# Reading a minibinder's interface with GTP cyclohydrolase 1

The target, GTP cyclohydrolase 1 from Hydrogenobaculum sp.: MIDKEKIIEGIKLFLEGIGEDITREGIKETPERVAKMWEEFEKERSFDFKLFEEYSNYSEMIIVKDIPFYSMCEHHLLPFFGKAHIAYIPNKKICGLSKLVRTVRAMALKPQVQERLTEEIADIVQKELEPMGVGVVIEAEHLCMSMRGVRSPGHCTVTSSLRGNFLSDIRTKEEFFKLIRQ

The starting design, a 73-residue minibinder: MSYFERLADGYKRLVDFLKENKKENPDDFAKYGKRMAFMFQVSALLHLGPAIKNKEDAEKLKKLLDDFQEIMN

Two binder helices form the interface. Helix 1 runs from the target's M147 and L143 across strand residues P79, F81 and Y70. Helix 2 passes the target's charged E44 and R105, crosses F41 and M37, and reaches F14 and H76. All structures and binding effects here are computed predictions, and none comes from an experiment.

## The middle of helix 2

Q: Does Y32->R in the binder leave predicted binding intact?

A: No, it is predicted to impair binding. The tyrosine only grazes the target's R105. Arginine reaches the target's L109 and forms a salt bridge with E44, but also lies against R105 and near R102, both positive. Binder R35 meanwhile loses its own bridge to E44. Repulsion probably outweighs a salt bridge that has merely changed hands, and Y32 stays.

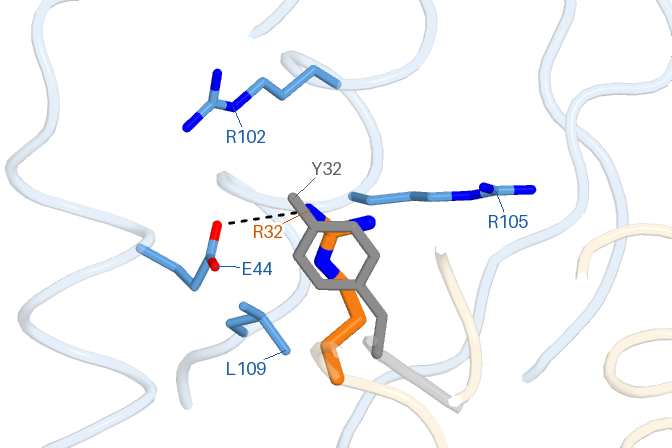
Y32->R beside the target's E44, R102, R105 and L109, with the old side chain gray, the new one orange and target residues blue. Each close-up shows one of several predicted models, with close polar atoms joined by dashes; some don't hold up in repeat predictions, and the text doesn't count them.

Q: Does R35->G improve modelled binding?

A: Yes, and it becomes the best design so far. Glycine gives up salt bridges to the target's E40 and E44 and hardly reaches M37 and F41. Elsewhere, binder M36 gains contact with target S71, and binder S43 hydrogen-bonds to the backbone of target L77. Removing a long side chain may let the helix settle more favorably.

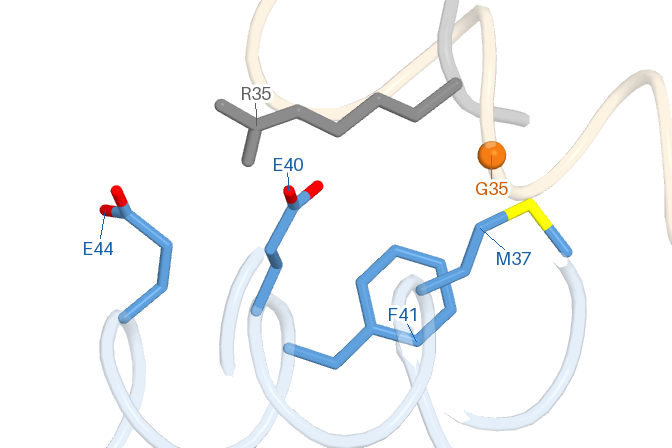
R35->G with the target's M37, E40, F41 and E44.

Q: If you tried M36->Q, what would you anticipate?

A: Essentially no change in predicted binding. Methionine rests against the target's F41, Y70, S71 and L109. Glutamine lets go of S71 but adds hydrogen bonds to the backbones of Y70 and A108. These may offset the cost of burying a polar group. M36 is kept.

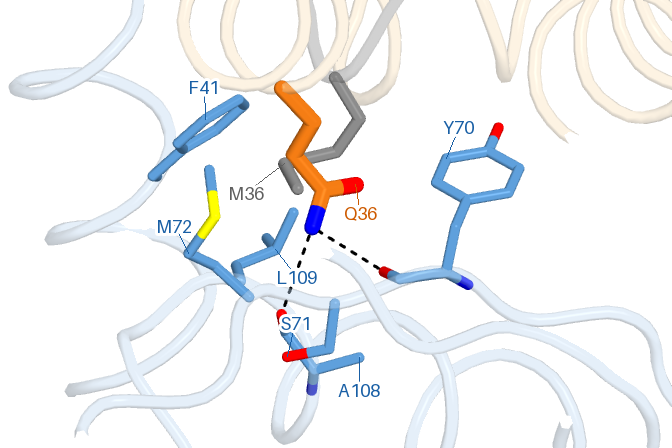
M36->Q among the target's F41, Y70, S71, A108 and L109.

## Helix 1 and the far end of helix 2

Q: Is G10->L likely to hurt the interaction?

A: Yes, it likely does. Glycine sits just at the edge of contact with the target's F81, E141 and L143, while leucine presses against L143, S146 and P153. More contact need not mean a better fit, and there may be too little room here. Glycine stays.

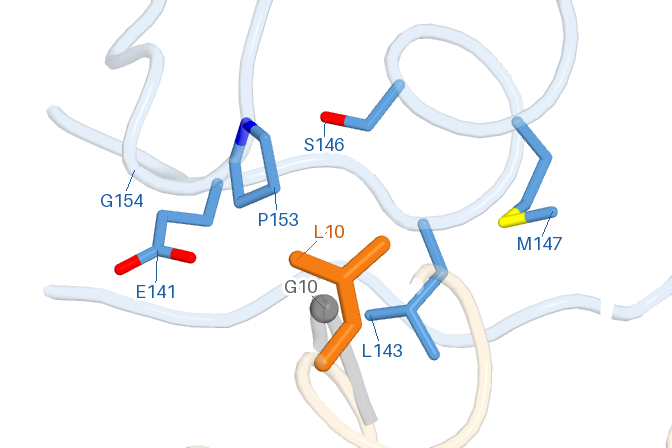
G10->L near the target's E141, L143, S146 and P153.

Q: Does the R6->Y/L46->Y/H47->W variant gain or lose affinity?

A: Neither; predicted affinity is about the same. Position 6 shifts from the target's G149 to R151, and position 46 leaves target F14 for L15, I18, E20 and I27. W47 reaches target M147 but lacks histidine's hydrogen bond to the H76 backbone. Binder L7 also loses target L143 and M147. Gains and losses may cancel, and the variant is set aside.

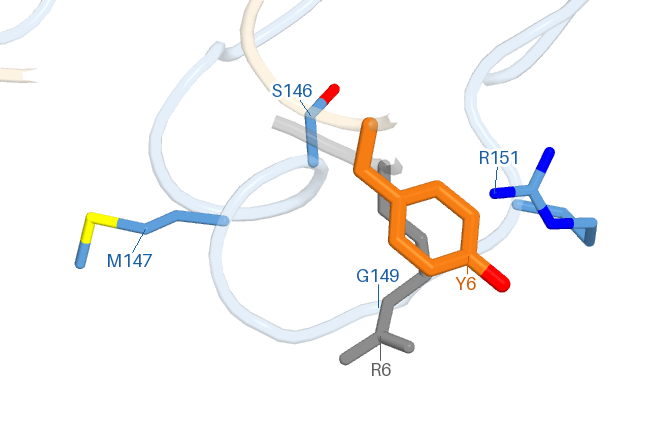
R6->Y with the target's S146, M147, G149 and R151.

## Around the target's R105 and Y70, and out to F14

Q: Would you estimate that K31->R/Y32->F improves, impairs or maintains binding?

A: It likely improves binding, and this is now the best design so far. In the preceding best, Y32 hydrogen-bonds to the target's E44 and lies against E44, R105 and L109. Phenylalanine keeps that packing without the hydroxyl. K31 sat near the target's like-charged R102, whereas R31 makes no lasting contact here. Eased repulsion or a more hydrophobic ring could help, but the two cannot be separated.

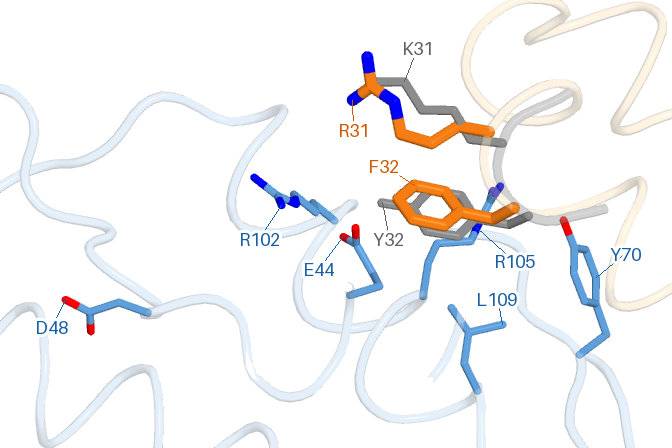
K31->R/Y32->F with the target's E44, R102, R105 and L109.

Q: Does F17->V/F32->V/M36->Y leave binding intact?

A: No, predicted binding is far worse. V17 holds the target's Y70 and F81 but loses P68 and G82, and V32 no longer reaches target L109. Y36 hydrogen-bonds to the target's Y70 backbone but gives up S71 and M72. Shrinking two aromatic side chains plausibly leaves gaps, though no replacement can be blamed alone. All three are dropped.

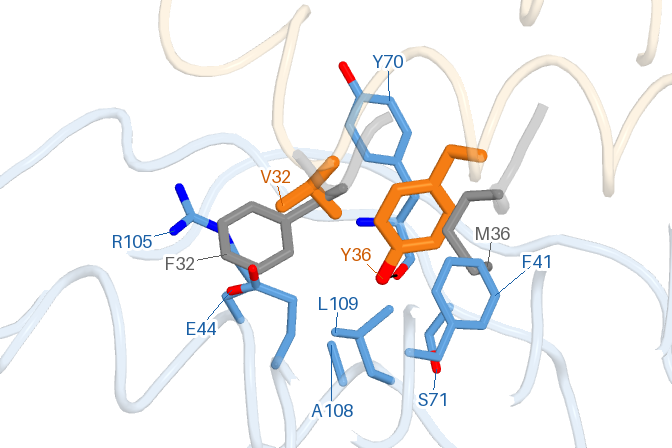
F32->V/M36->Y with the target's F41, E44, Y70, R105 and L109.

Q: Does G33->S/L46->M improve binding?

A: No, it is predicted to be roughly neutral. Serine firms up glycine's faint contact with the target's Y70, and methionine meets target F14 just as leucine does. Binder F32 trades the target's E44 and L109 for R102. With no net gain, neither replacement is kept.

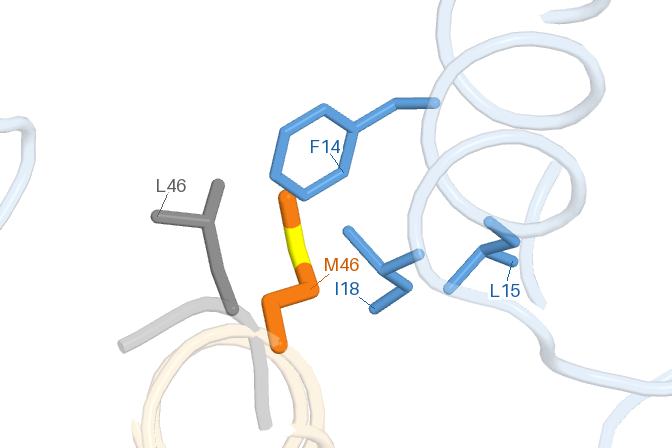
L46->M beside the target's F14, L15 and I18.

## Near the target's M147 and H76

Q: What outcome would you anticipate from Y3->H/L7->I/V42->A?

A: A decline in predicted binding. H3 meets the target's M147 as tyrosine did, I7 moves from target L143 to M147, and A42 touches target F14 where valine had no stable partner. Less hydrophobic surface at 3 and 42, or the lost L143 contact, could be responsible, but the contacts don't settle it. The variant is discarded.

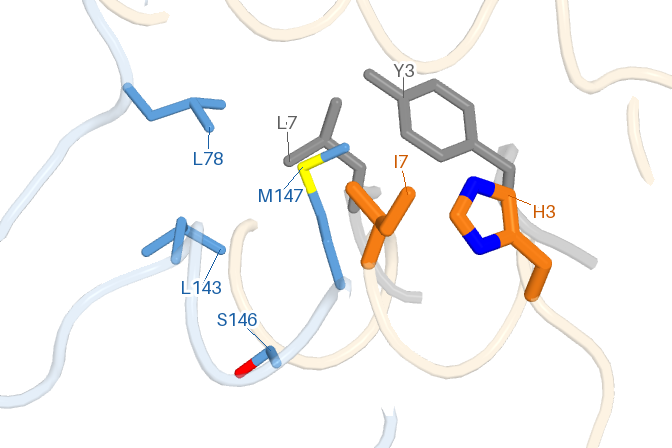
Y3->H/L7->I with the target's L78, L143, S146 and M147.

Q: Is H47->M likely to hurt the interaction?

A: Yes, the prediction is worse. Histidine lies against the target's H76 and L78 and hydrogen-bonds to the H76 backbone. Methionine retains only L78, and binder S43 loses its bond to the backbone of target L77. This spot may prefer a ring, since the earlier tryptophan variant also lacked the H76 bond yet held its ground. H47 stays.

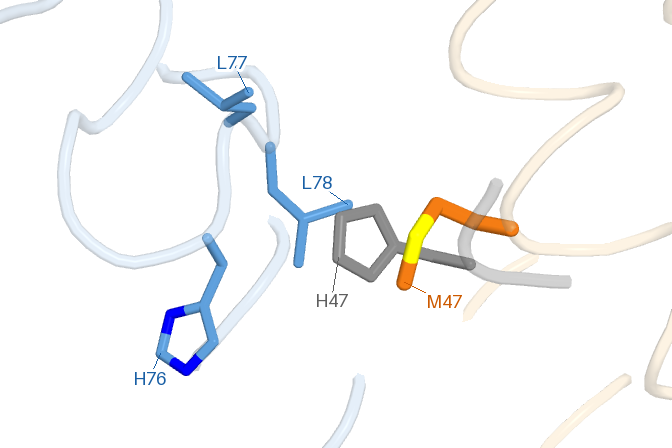
H47->M beside the target's H76, L77 and L78.

Q: Does the A8->H/N21->D/H47->Y variant gain or lose affinity?

A: It gains a great deal of predicted affinity and becomes the best design so far. N21 touched only the target's P68. D21 adds a hydrogen bond to target Y70 and a salt bridge to R105, bringing negative charge to a positive patch. Y47 keeps the bond to the target's H76 backbone and the L78 contact, and extends to M147. Position 8 has no persistent contact before or after, so 21 and 47 are the likelier contributors, though neither is tested alone.

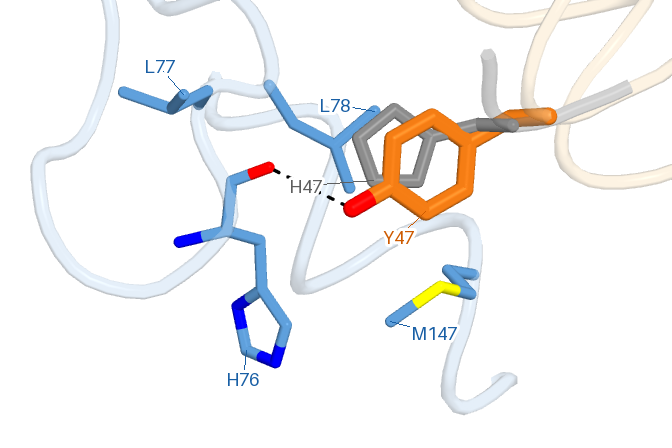
H47->Y with the target's H76, L77, L78 and M147.

## Helix 2 along the target's F41 and beyond

Q: Is M39->L expected to improve, impair or maintain binding?

A: It likely maintains binding. Methionine nestles against the target's V34, W38 and F41, and leucine keeps these while adding M37 and M72. This hydrophobic patch seems to accept either shape, and M39 remains.

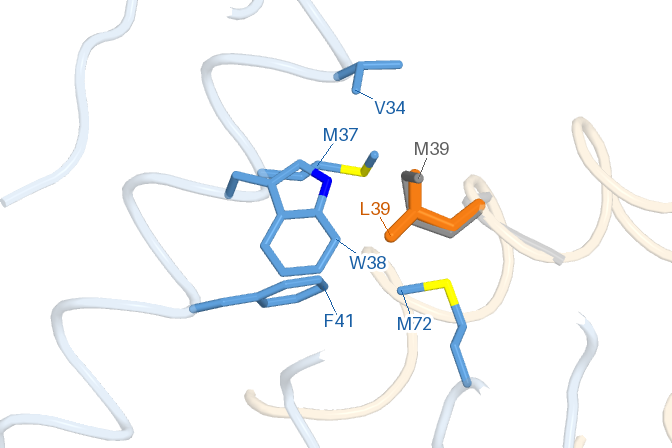
M39->L among the target's V34, M37, W38, F41 and M72.

Q: Does M36->Q leave binding intact in the updated design?

A: Yes, the prediction is essentially untouched. Glutamine keeps the target's F41, Y70 and L109, exchanging S71 and M72 for a hydrogen bond to the Y70 backbone. The trade again looks even, so methionine stays.

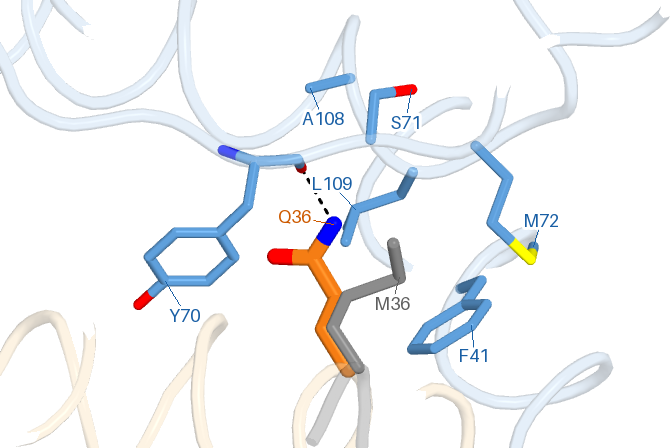
M36->Q with the target's F41, Y70, S71, M72 and L109.

Q: Does L46->M on its own improve binding?

A: No, it is roughly neutral in the prediction. Both side chains lean on the target's F14, which appears to suit either medium-sized hydrophobic group. L46 is retained.

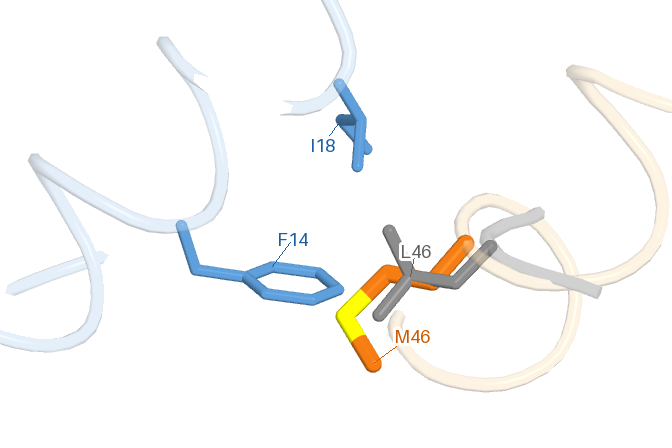
L46->M next to the target's F14 and I18.

Q: If you tried Y3->F/M36->Q, what would you expect?

A: Essentially no change in modelled binding. F3 meets the target's M147 as tyrosine does, suggesting the hydroxyl adds little. Q36 again swaps target S71 and M72 for the Y70 backbone bond. Neither is carried forward.

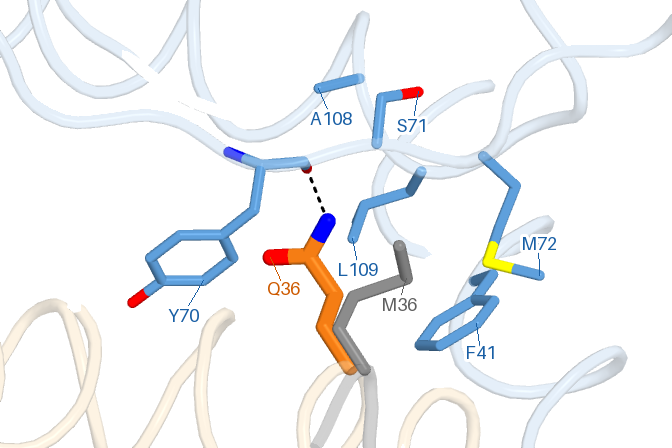
M36->Q near the target's F41, Y70, M72 and L109.

Q: Is M36->Q/S43->T/L45->R likely to hurt the interaction?

A: No, it probably stays the same. Q36 makes its familiar trade, T43 only brushes the target's L77, much as serine did, and position 45 stays largely clear of the target as either residue. Binder Y11 picks up target L78 without evident benefit, and the best design so far stands.

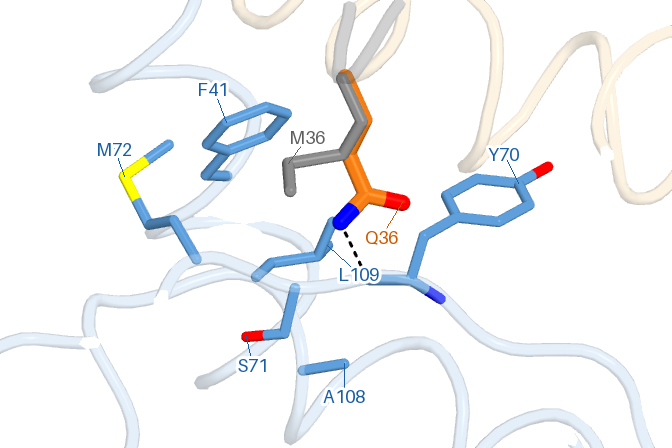
M36->Q with the target's F41, Y70, S71, A108 and L109.

## What the target wants

The best design overall carries A8->H/N21->D/K31->R/Y32->F/R35->G/H47->Y. It is predicted to bind far better than the start, with a confidently modelled interface.

Its sequence: MSYFERLHDGYKRLVDFLKEDKKENPDDFARFGKGMAFMFQVSALLYLGPAIKNKEDAEKLKKLLDDFQEIMN

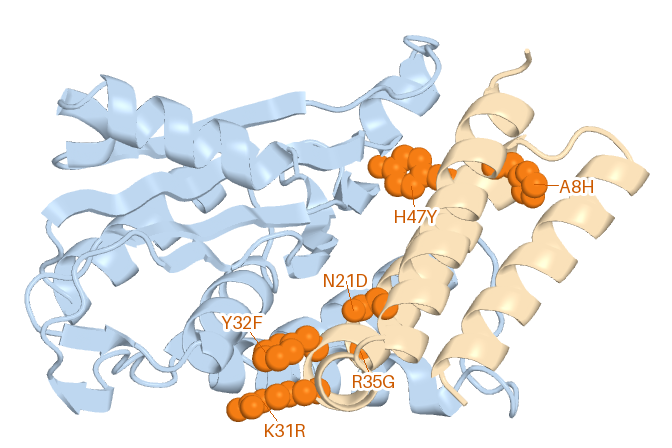
The final complex, with the target pale blue, the binder pale orange and side chains that differ from the start as orange spheres.

The predictions favor a broad hydrophobic face. On binder helix 1, Y3, L7, Y11 and L14 cover the target's M147, L143, P79 and F81, while F17 spans the strand surface from P68 to K83. On helix 2, F32 lies against target R102 and R105, and M36, M39 and F40 cover W38, F41 and Y70. There is latitude for glutamine at binder position 36, leucine at 39 and methionine at 46.

Around that face, the favored design pairs binder D21 and D28 with target R105, binder R13 with E141, and binder R31 with E44. Position 47 appears to want a ring, ideally one that also hydrogen-bonds to the target's H76 backbone, as tyrosine does.

At binder positions 10 and 35, the predictions prefer glycine to the larger residues compared with it. They argue against arginine at 32, methionine at 47, and shrinking F17 and F32 while putting tyrosine at 36. Extra contacts and salt bridges do not guarantee a predicted gain on this surface, where a side chain also has to suit the available space and the neighboring charges.